# Shaping a minibinder for a DUF3800 protein

How does a small protein hold a surface that mixes oily side chains with charged and polar ones? The site on this DUF3800 domain-containing protein from Staphylococcaceae presents leucine and aromatic rings alongside lysines, histidines, a glutamate and an asparagine-rich loop. A binder must cover the oily parts without leaving polar groups stripped of both water and partners.

Target sequence: MEIKVALDESGNFGKSGKYIVVGGIQVTNNKPILNFMKRQELKFRKLYPEKFEDEEIKHTNSFPAMRHHYIEKIVEKSEAIHYCVSNKYHCDEAMLKDENILYNYMVFRIVKRIISNNRSLTCLSLLLDNRTIKITRSDSLVDYLKGKIYFDLERPDIELNVQMLDSKNSRLIQAADFIAGTVFHRYTHNNNICYNLIKKKLDCVYHYPYNNF

Starting 72-residue minibinder: SKSFIKFMIKYLESVLVELKKADPEEKKEMFKEYNFDKKFFNIFYADDDFDPDDKERLKELIKEVDELEAKA

Predicted structure:
Amino acid sequence: MEIKVALDESGNFGKSGKYIVVGGIQVTNNKPILNFMKRQELKFRKLYPEKFEDEEIKHTNSFPAMRHHYIEKIVEKSEAIHYCVSNKYHCDEAMLKDENILYNYMVFRIVKRIISNNRSLTCLSLLLDNRTIKITRSDSLVDYLKGKIYFDLERPDIELNVQMLDSKNSRLIQAADFIAGTVFHRYTHNNNICYNLIKKKLDCVYHYPYNNF
Amino acid sequence: SKSFIKFMIKYLESVLVELKKADPEEKKEMFKEYNFDKKFFNIFYADDDFDPDDKERLKELIKEVDELEAKA
């Protein structure tokens, strides 16, 4: 069985801000999401050309009713929704020393839950945004995850495929952007309208530090 | 498409459902987002291509949320 997961970040891996989120979608058939994202981009660019004509449509530049519409349909077309949120005020300094350390750990917490909940899994395809806060080589993430899967999870049978893509070239990463943004808004602004849409398909929800979030 | 206005209607119906469950701090954030969002509804009011029944439903829902905000 193959599972596809797209993840994106919301918030800042640097010193500023309390929360940082890694979150996104799990799918087996991605075609409904790809078609939806494409059609909606065309419609919103036609309706609001001054706002979206030259911009990628993202959670941050979408108004609340747009966010709600995107989230509702993304959730409907996803098998599961996953996220990890870190409270940076309570993280060990070792985890904050290099932004890649925390990022890699947060991605691993999601991967661990997916593998644990899908014992028949033979192939995991992971799609990540290459242009946001990530400042290090993707091969270090791949090596970290492979080591964790092989040695910590004892699942050397799982094939891991990792792609780093610009979000403008991946409708799945665009969908993950809306998920991560919704989670970030919940933790930062205490607004549950869109978050309550994702609740029914949440699988991995991880709070870091788990002992002192 | 004539039916594209319906996502606004679905959003406002969701807002009304969630306001019934929300504590006072949650309501503040919901109203803040709602008031920001209202700026983008004008296209649906002015465009003759959208279904008049949908426009009327949208107006009704906006009135209901505004009334709840006034009581809060």

All structures and binding outcomes here are computed predictions, with no affinity measurement behind them. The binder meets the site with its first two helices. Each variant changes binder residues and is compared with the parent sequence, the best design up to that point.

## Tyr11 to Met, Glu33 to Asn

Problem: What happens when one helix loses a ring and the other an acid?

Solution: The variant is predicted to bind much worse, with no reliable pose. In the parent sequence, Tyr11 lies against target Pro64, Ala65 and His68, while Glu33 hydrogen-bonds to target His185 and Asn191. Either loss could be responsible.

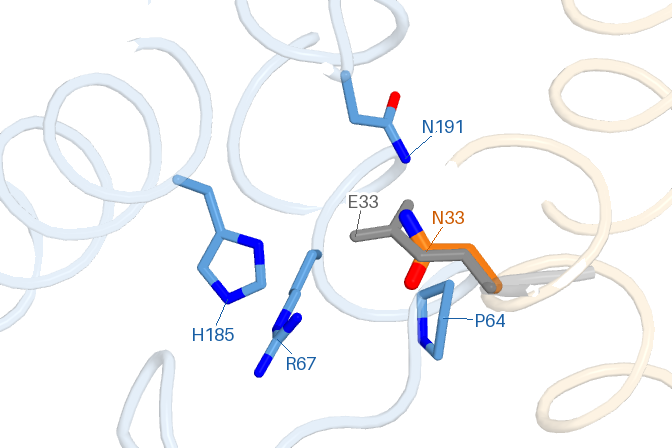
Glu33 to Asn, laid onto the earlier pose near target Pro64, Arg67, His185 and Asn191, with the old side chain gray, the new one orange and target residues blue. Only one of the repeated predictions is pictured each time, with dashes for its possible hydrogen bonds; the text follows the consensus of the predictions, so the two can differ.

## Phe4 to Met, Ile43 to Val

Problem: How do lighter hydrophobic side chains fare on the two helices?

Solution: This pair is predicted to bind much better and becomes the parent sequence. Met4 keeps the ring's contacts with target Lys43, Phe44 and Leu47, while Val43 retains target Tyr48 but leaves Leu47. Flexible methionine may fit more comfortably, though the contacts do not explain so large a gain.

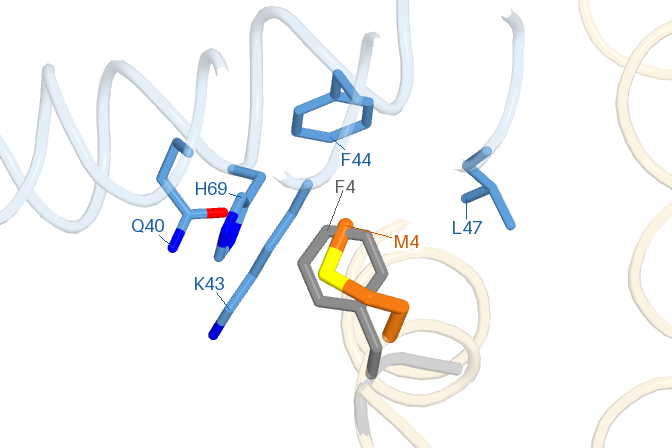
Phe4 to Met beside target Lys43, Phe44 and Leu47.

## Met4 to Phe, Phe7 to Met

Problem: Can these two side chains trade places along helix 1?

Solution: The swap is predicted to destabilize the complex severely. Phe4 misses target Lys43, Met7 misses target Phe63, and binder Phe40 loses its hold on target Tyr48 and Lys51. Position 7 may need a ring among the target's aromatics, but the reversal at position 4 could also contribute.

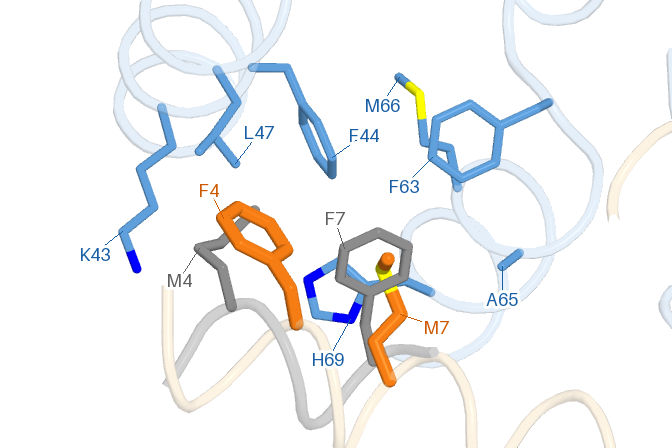
Phe7 to Met and Met4 to Phe near target Phe44, Leu47, Phe63 and His69.

## Met30 to Asn, Glu33 to Arg

Problem: How does helix 2 respond to a new amide and a reversed charge?

Solution: Much worse binding is predicted. Asn30 gives up methionine's hydrophobic contact with target Ile193. Arg33 sits against target Asn190 and Asn191, leaving Pro64 and His185, and binder Asp37 loses its hydrogen bond to the target Ala65 backbone. Helix 2 appears to shift.

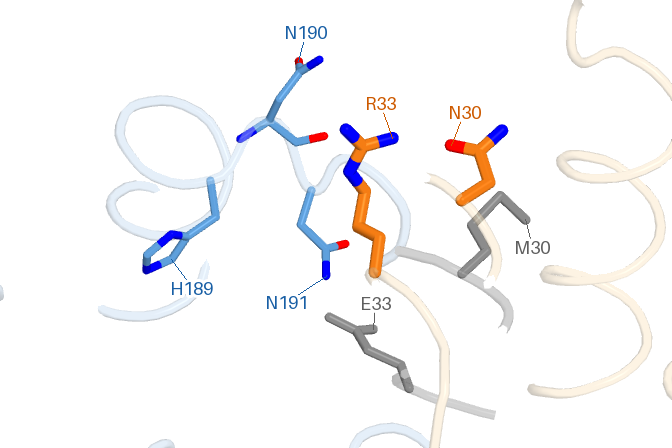
Glu33 to Arg and Met30 to Asn near target His189, Asn190 and Asn191, with the old binder laid onto the new pose.

## Lys10 to Met, Glu26 to Pro

Problem: What follows from replacing two charged residues with nonpolar ones?

Solution: The changes are predicted to be highly damaging. Met10 still touches target Glu72 but cannot form lysine's salt bridge. Pro26 rests against target Asn190, yet proline may also strain helix 2.

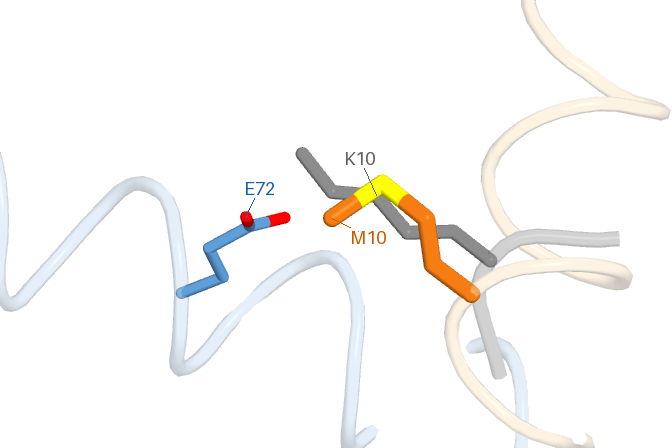
Lys10 to Met beside target Glu72.

## Tyr11 to Met, Glu29 to His, Met30 to Gln, Phe50 to Val

Problem: What do changes across both helices and a loop bring?

Solution: The variant is predicted to bind far worse, and its placement is uncertain. It alters the residues facing target Pro64, His189 and Ile193, along with Phe50, which only grazes target Leu47. Tyr11 to Met again accompanies an unreliable pose, suggesting that the ring matters.

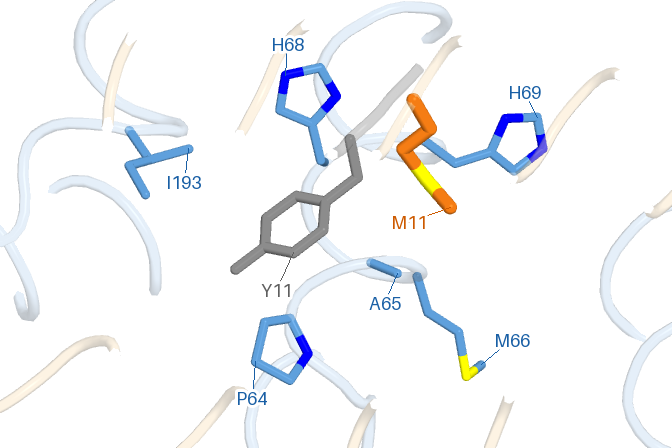
Tyr11 to Met near target Pro64, Ala65 and His68.

## Met4 to Pro, Glu26 to Gln, Asp37 to Ser, Phe40 to Lys

Problem: What is the effect of a proline in helix 1 and a less acidic helix 2?

Solution: The set is predicted to be tolerated, and the parent sequence stays. Pro4 touches only target Leu47, while Gln26 gains a hydrogen bond to the target Asn190 backbone. Ser37 and Lys40 preserve hydrogen bonds with target Ala65 and Tyr48, and Lys40 still lies against target Phe63. Gains may offset losses.

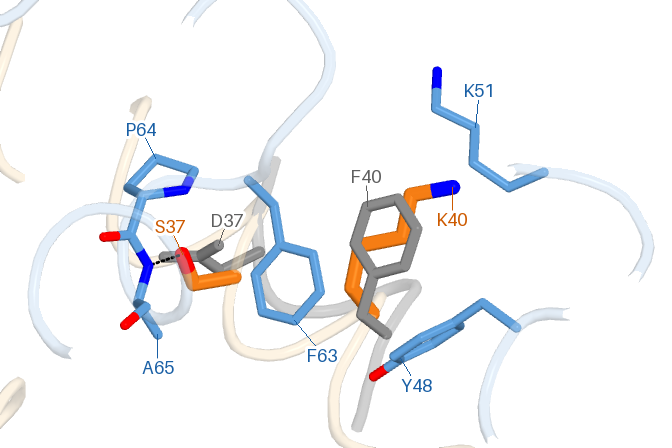
Phe40 to Lys and Asp37 to Ser near target Tyr48, Lys51, Phe63 and Ala65.

## Ser1 to Thr, Lys10 to Glu, Glu26 to Gln, Phe40 to Leu

Problem: How does a charge reversal fare alongside milder substitutions?

Solution: Together they are predicted to destabilize the complex greatly. Glu10 puts a negative charge beside target Glu72, and repulsion in place of a salt bridge is the likeliest cause. Leu40 also loses target Lys51 and Thr1 slips from target Lys43, although Gln26 hydrogen-bonds to target Asn190.

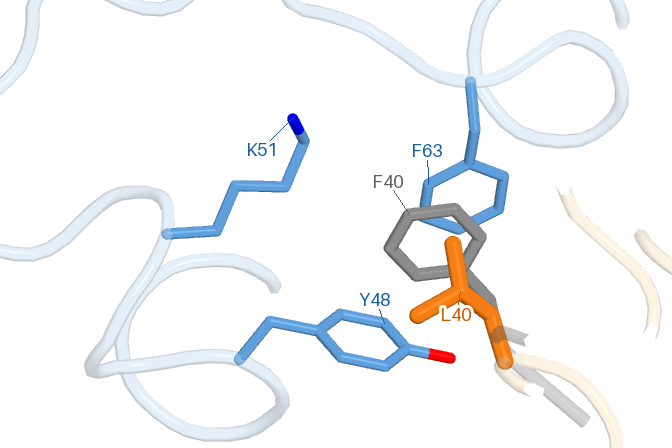
Phe40 to Leu near target Tyr48, Lys51 and Phe63.

## Asp37 to Ser, Phe40 to Tyr

Problem: What do two hydroxyl groups do on helix 2?

Solution: The pair is predicted to be advantageous and is carried forward. Ser37 keeps the hydrogen bond to the target Ala65 backbone, perhaps at a lower cost in shed water than a charged aspartate. Tyr40 retains the contacts with target Tyr48, Lys51 and Phe63, and its hydroxyl may suit this partly polar patch.

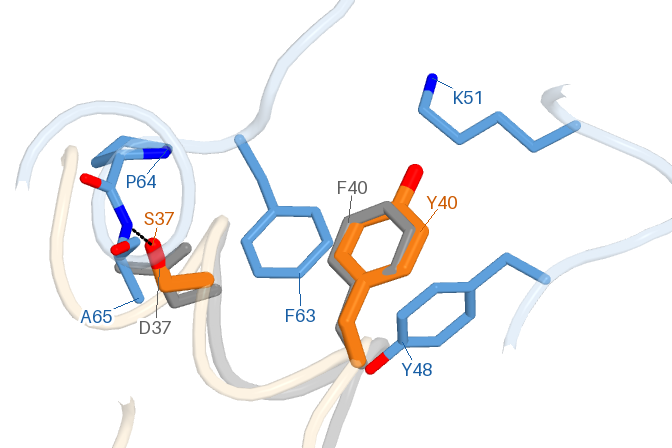
Phe40 to Tyr and Asp37 to Ser near target Tyr48, Lys51, Phe63 and Ala65.

## Tyr11 to His, Ser14 to Val, Glu18 to Asp, Val43 to Ala

Problem: How does the binder respond when much of helix 1's face changes?

Solution: It is predicted to bind far worse, without a trustworthy pose. Val14 cannot supply serine's hydrogen bond to target His68, Asp18 has less reach toward target Asn196, and Ala43 offers target Tyr48 less surface. Tyr11 is again replaced, though never on its own.

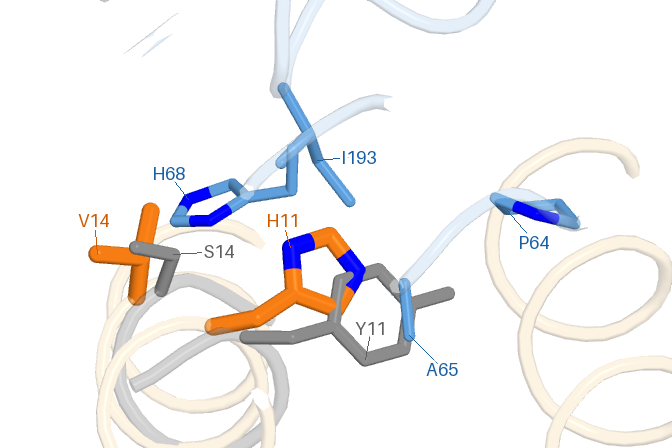
Tyr11 to His and Ser14 to Val, laid onto the earlier pose near target Pro64, Ala65, His68 and Ile193.

## Met4 to Glu, Glu26 to Phe

Problem: What if helix 1 gains an acid while helix 2 trades one for a ring?

Solution: The exchange is predicted to be very damaging. Glu4 loses target Phe44 and forms no salt bridge with target Lys43, so its charge probably sits poorly beside target Leu47. Phe26 merely keeps the contact with target Asn190.

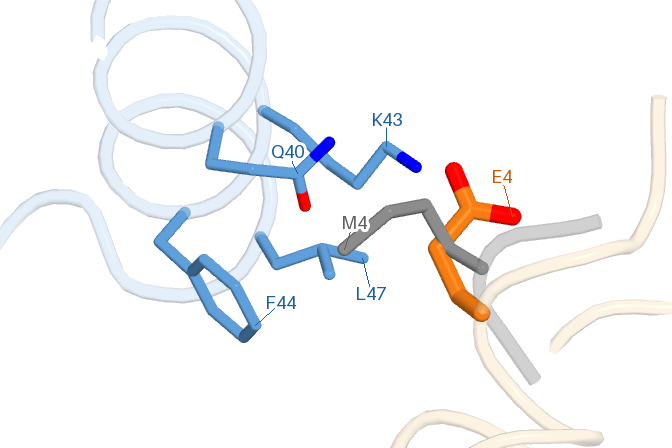
Met4 to Glu near target Lys43, Phe44 and Leu47.

## Tyr40 to Gly, Phe41 to Leu

Problem: What comes of replacing two adjacent rings on helix 2?

Solution: The complex is predicted to be strongly destabilized. Neither new residue keeps steady contact, leaving target Tyr48, Lys51, Phe63 and Ala65 without these partners. Binder Phe7 also loses target Phe63 and Ala65, so the rings may support neighboring packing.

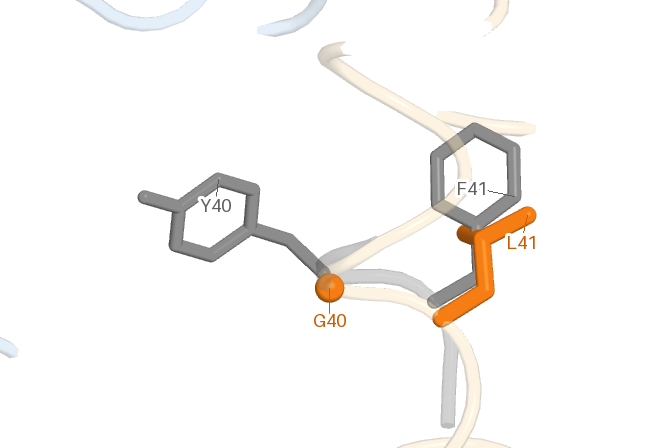
Tyr40 to Gly and Phe41 to Leu, with the old binder laid onto the new pose and no target residue close enough to draw.

## Ser14 to Tyr, Glu26 to Gln, Glu29 to Leu, Val43 to Met

Problem: How do bulkier, less charged side chains fare?

Solution: Predicted binding is about the same, so the parent sequence remains. Tyr14 exchanges the hydrogen bond to target His68 for one to the Ile193 backbone, and Gln26 bonds to the backbone of target Asn190 and Asn192. Leu29 loses target His189 and Asn190, while Met43 keeps target Tyr48. The trades seem to cancel.

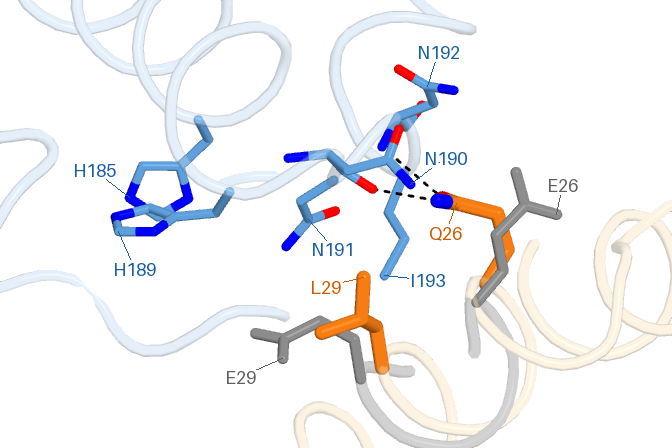
Glu29 to Leu and Glu26 to Gln near target His189, Asn190, Asn191 and Asn192.

## Ser3 to Glu, Glu33 to Gly

Problem: What happens when an acid is added to helix 1 and removed from helix 2?

Solution: This is predicted to be tolerated, and is not kept. Position 3 has no steady target contact either way. Gly33 gives up the hydrogen bonds to target His185 and Asn191, which therefore look dispensable. That points toward Tyr11 as the costly loss in the first variant.

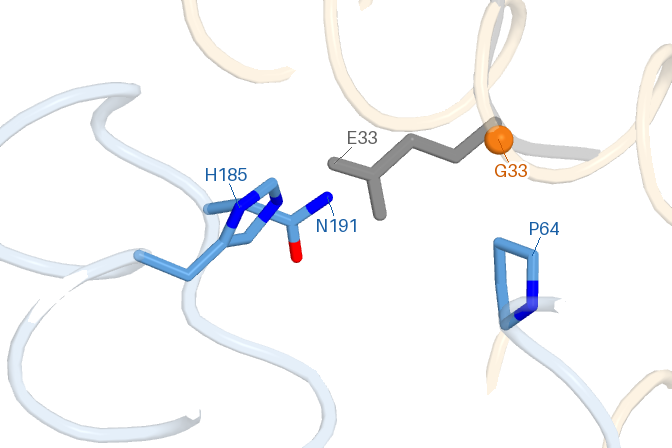
Glu33 to Gly near target Pro64, His185 and Asn191.

## Ser3 to Glu, Glu26 to Gln, Glu33 to Gly, Phe36 to Glu

Problem: What do those changes do when joined by two more on helix 2?

Solution: The variant is predicted to bind better and becomes the parent sequence. Gln26 stays against target Asn190, and Glu36 keeps target Pro64 while leaving Phe63. With Glu33 gone, binder Glu29 hydrogen-bonds to target His185, and binder Tyr40 gains a hydrogen bond to target Lys51. Comparison with the previous variant suggests that Gln26, Glu36 or both make the difference.

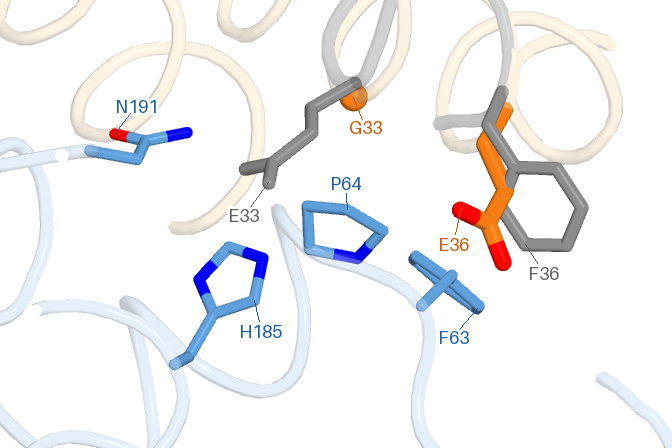
Glu33 to Gly and Phe36 to Glu near target Phe63, Pro64, His185 and Asn191.

## Lys10 to His, Tyr40 to Ile

Problem: Can histidine stand in for lysine, and a branched chain for tyrosine?

Solution: Worse binding is predicted. His10 hydrogen-bonds to target Glu72 but lacks the salt bridge. Ile40 keeps target Tyr48 and Phe63 while losing both packing and a hydrogen bond with target Lys51. Either loss could account for the decline.

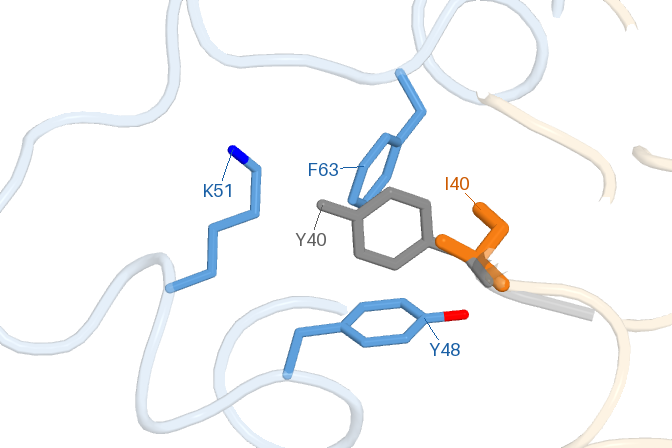
Tyr40 to Ile near target Tyr48, Lys51 and Phe63.

## What this target wants from a binder

The best design carries Glu3, Met4, Gln26, Gly33, Glu36, Ser37, Tyr40 and Val43. It is predicted to bind much better than the start, with a confidently modelled interface.

Final sequence: SKEMIKFMIKYLESVLVELKKADPEQKKEMFKGYNESKKYFNVFYADDDFDPDDKERLKELIKEVDELEAKA

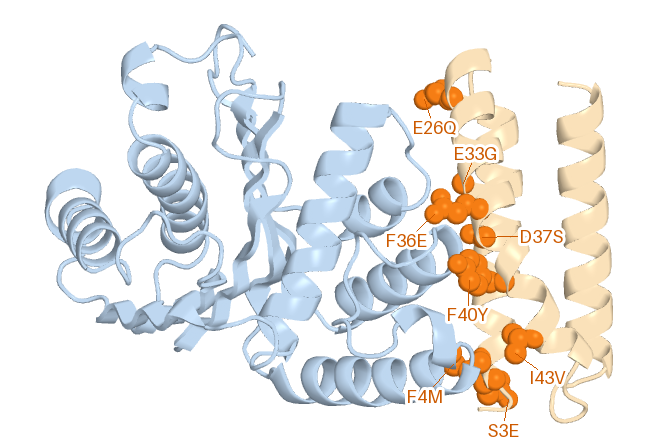
The final complex, with the target pale blue, the binder pale orange and side chains that differ from the start as orange spheres.

Because changes come in groups, individual roles remain inferences. On binder helix 1, the predictions favor flexible, hydrophobic Met4 against target Phe44 and Leu47, and the rings of Phe7 and Tyr11 around target Phe63, Pro64 and Ala65. They also favor positive Lys10 opposite target Glu72.

On binder helix 2, they favor hydrophobic Met30 against target Ile193, small, polar Ser37 at the target Ala65 backbone, and Tyr40 spanning target Tyr48, Lys51 and Phe63. Binder positions 26 and 29, facing the asparagine-rich loop, allow some variety, and position 33 can do without a side chain.

The predictions argue against acids at binder positions 4 and 10, replacing Tyr11, pairing Asn30 with Arg33, and removing the rings at positions 40 and 41 together.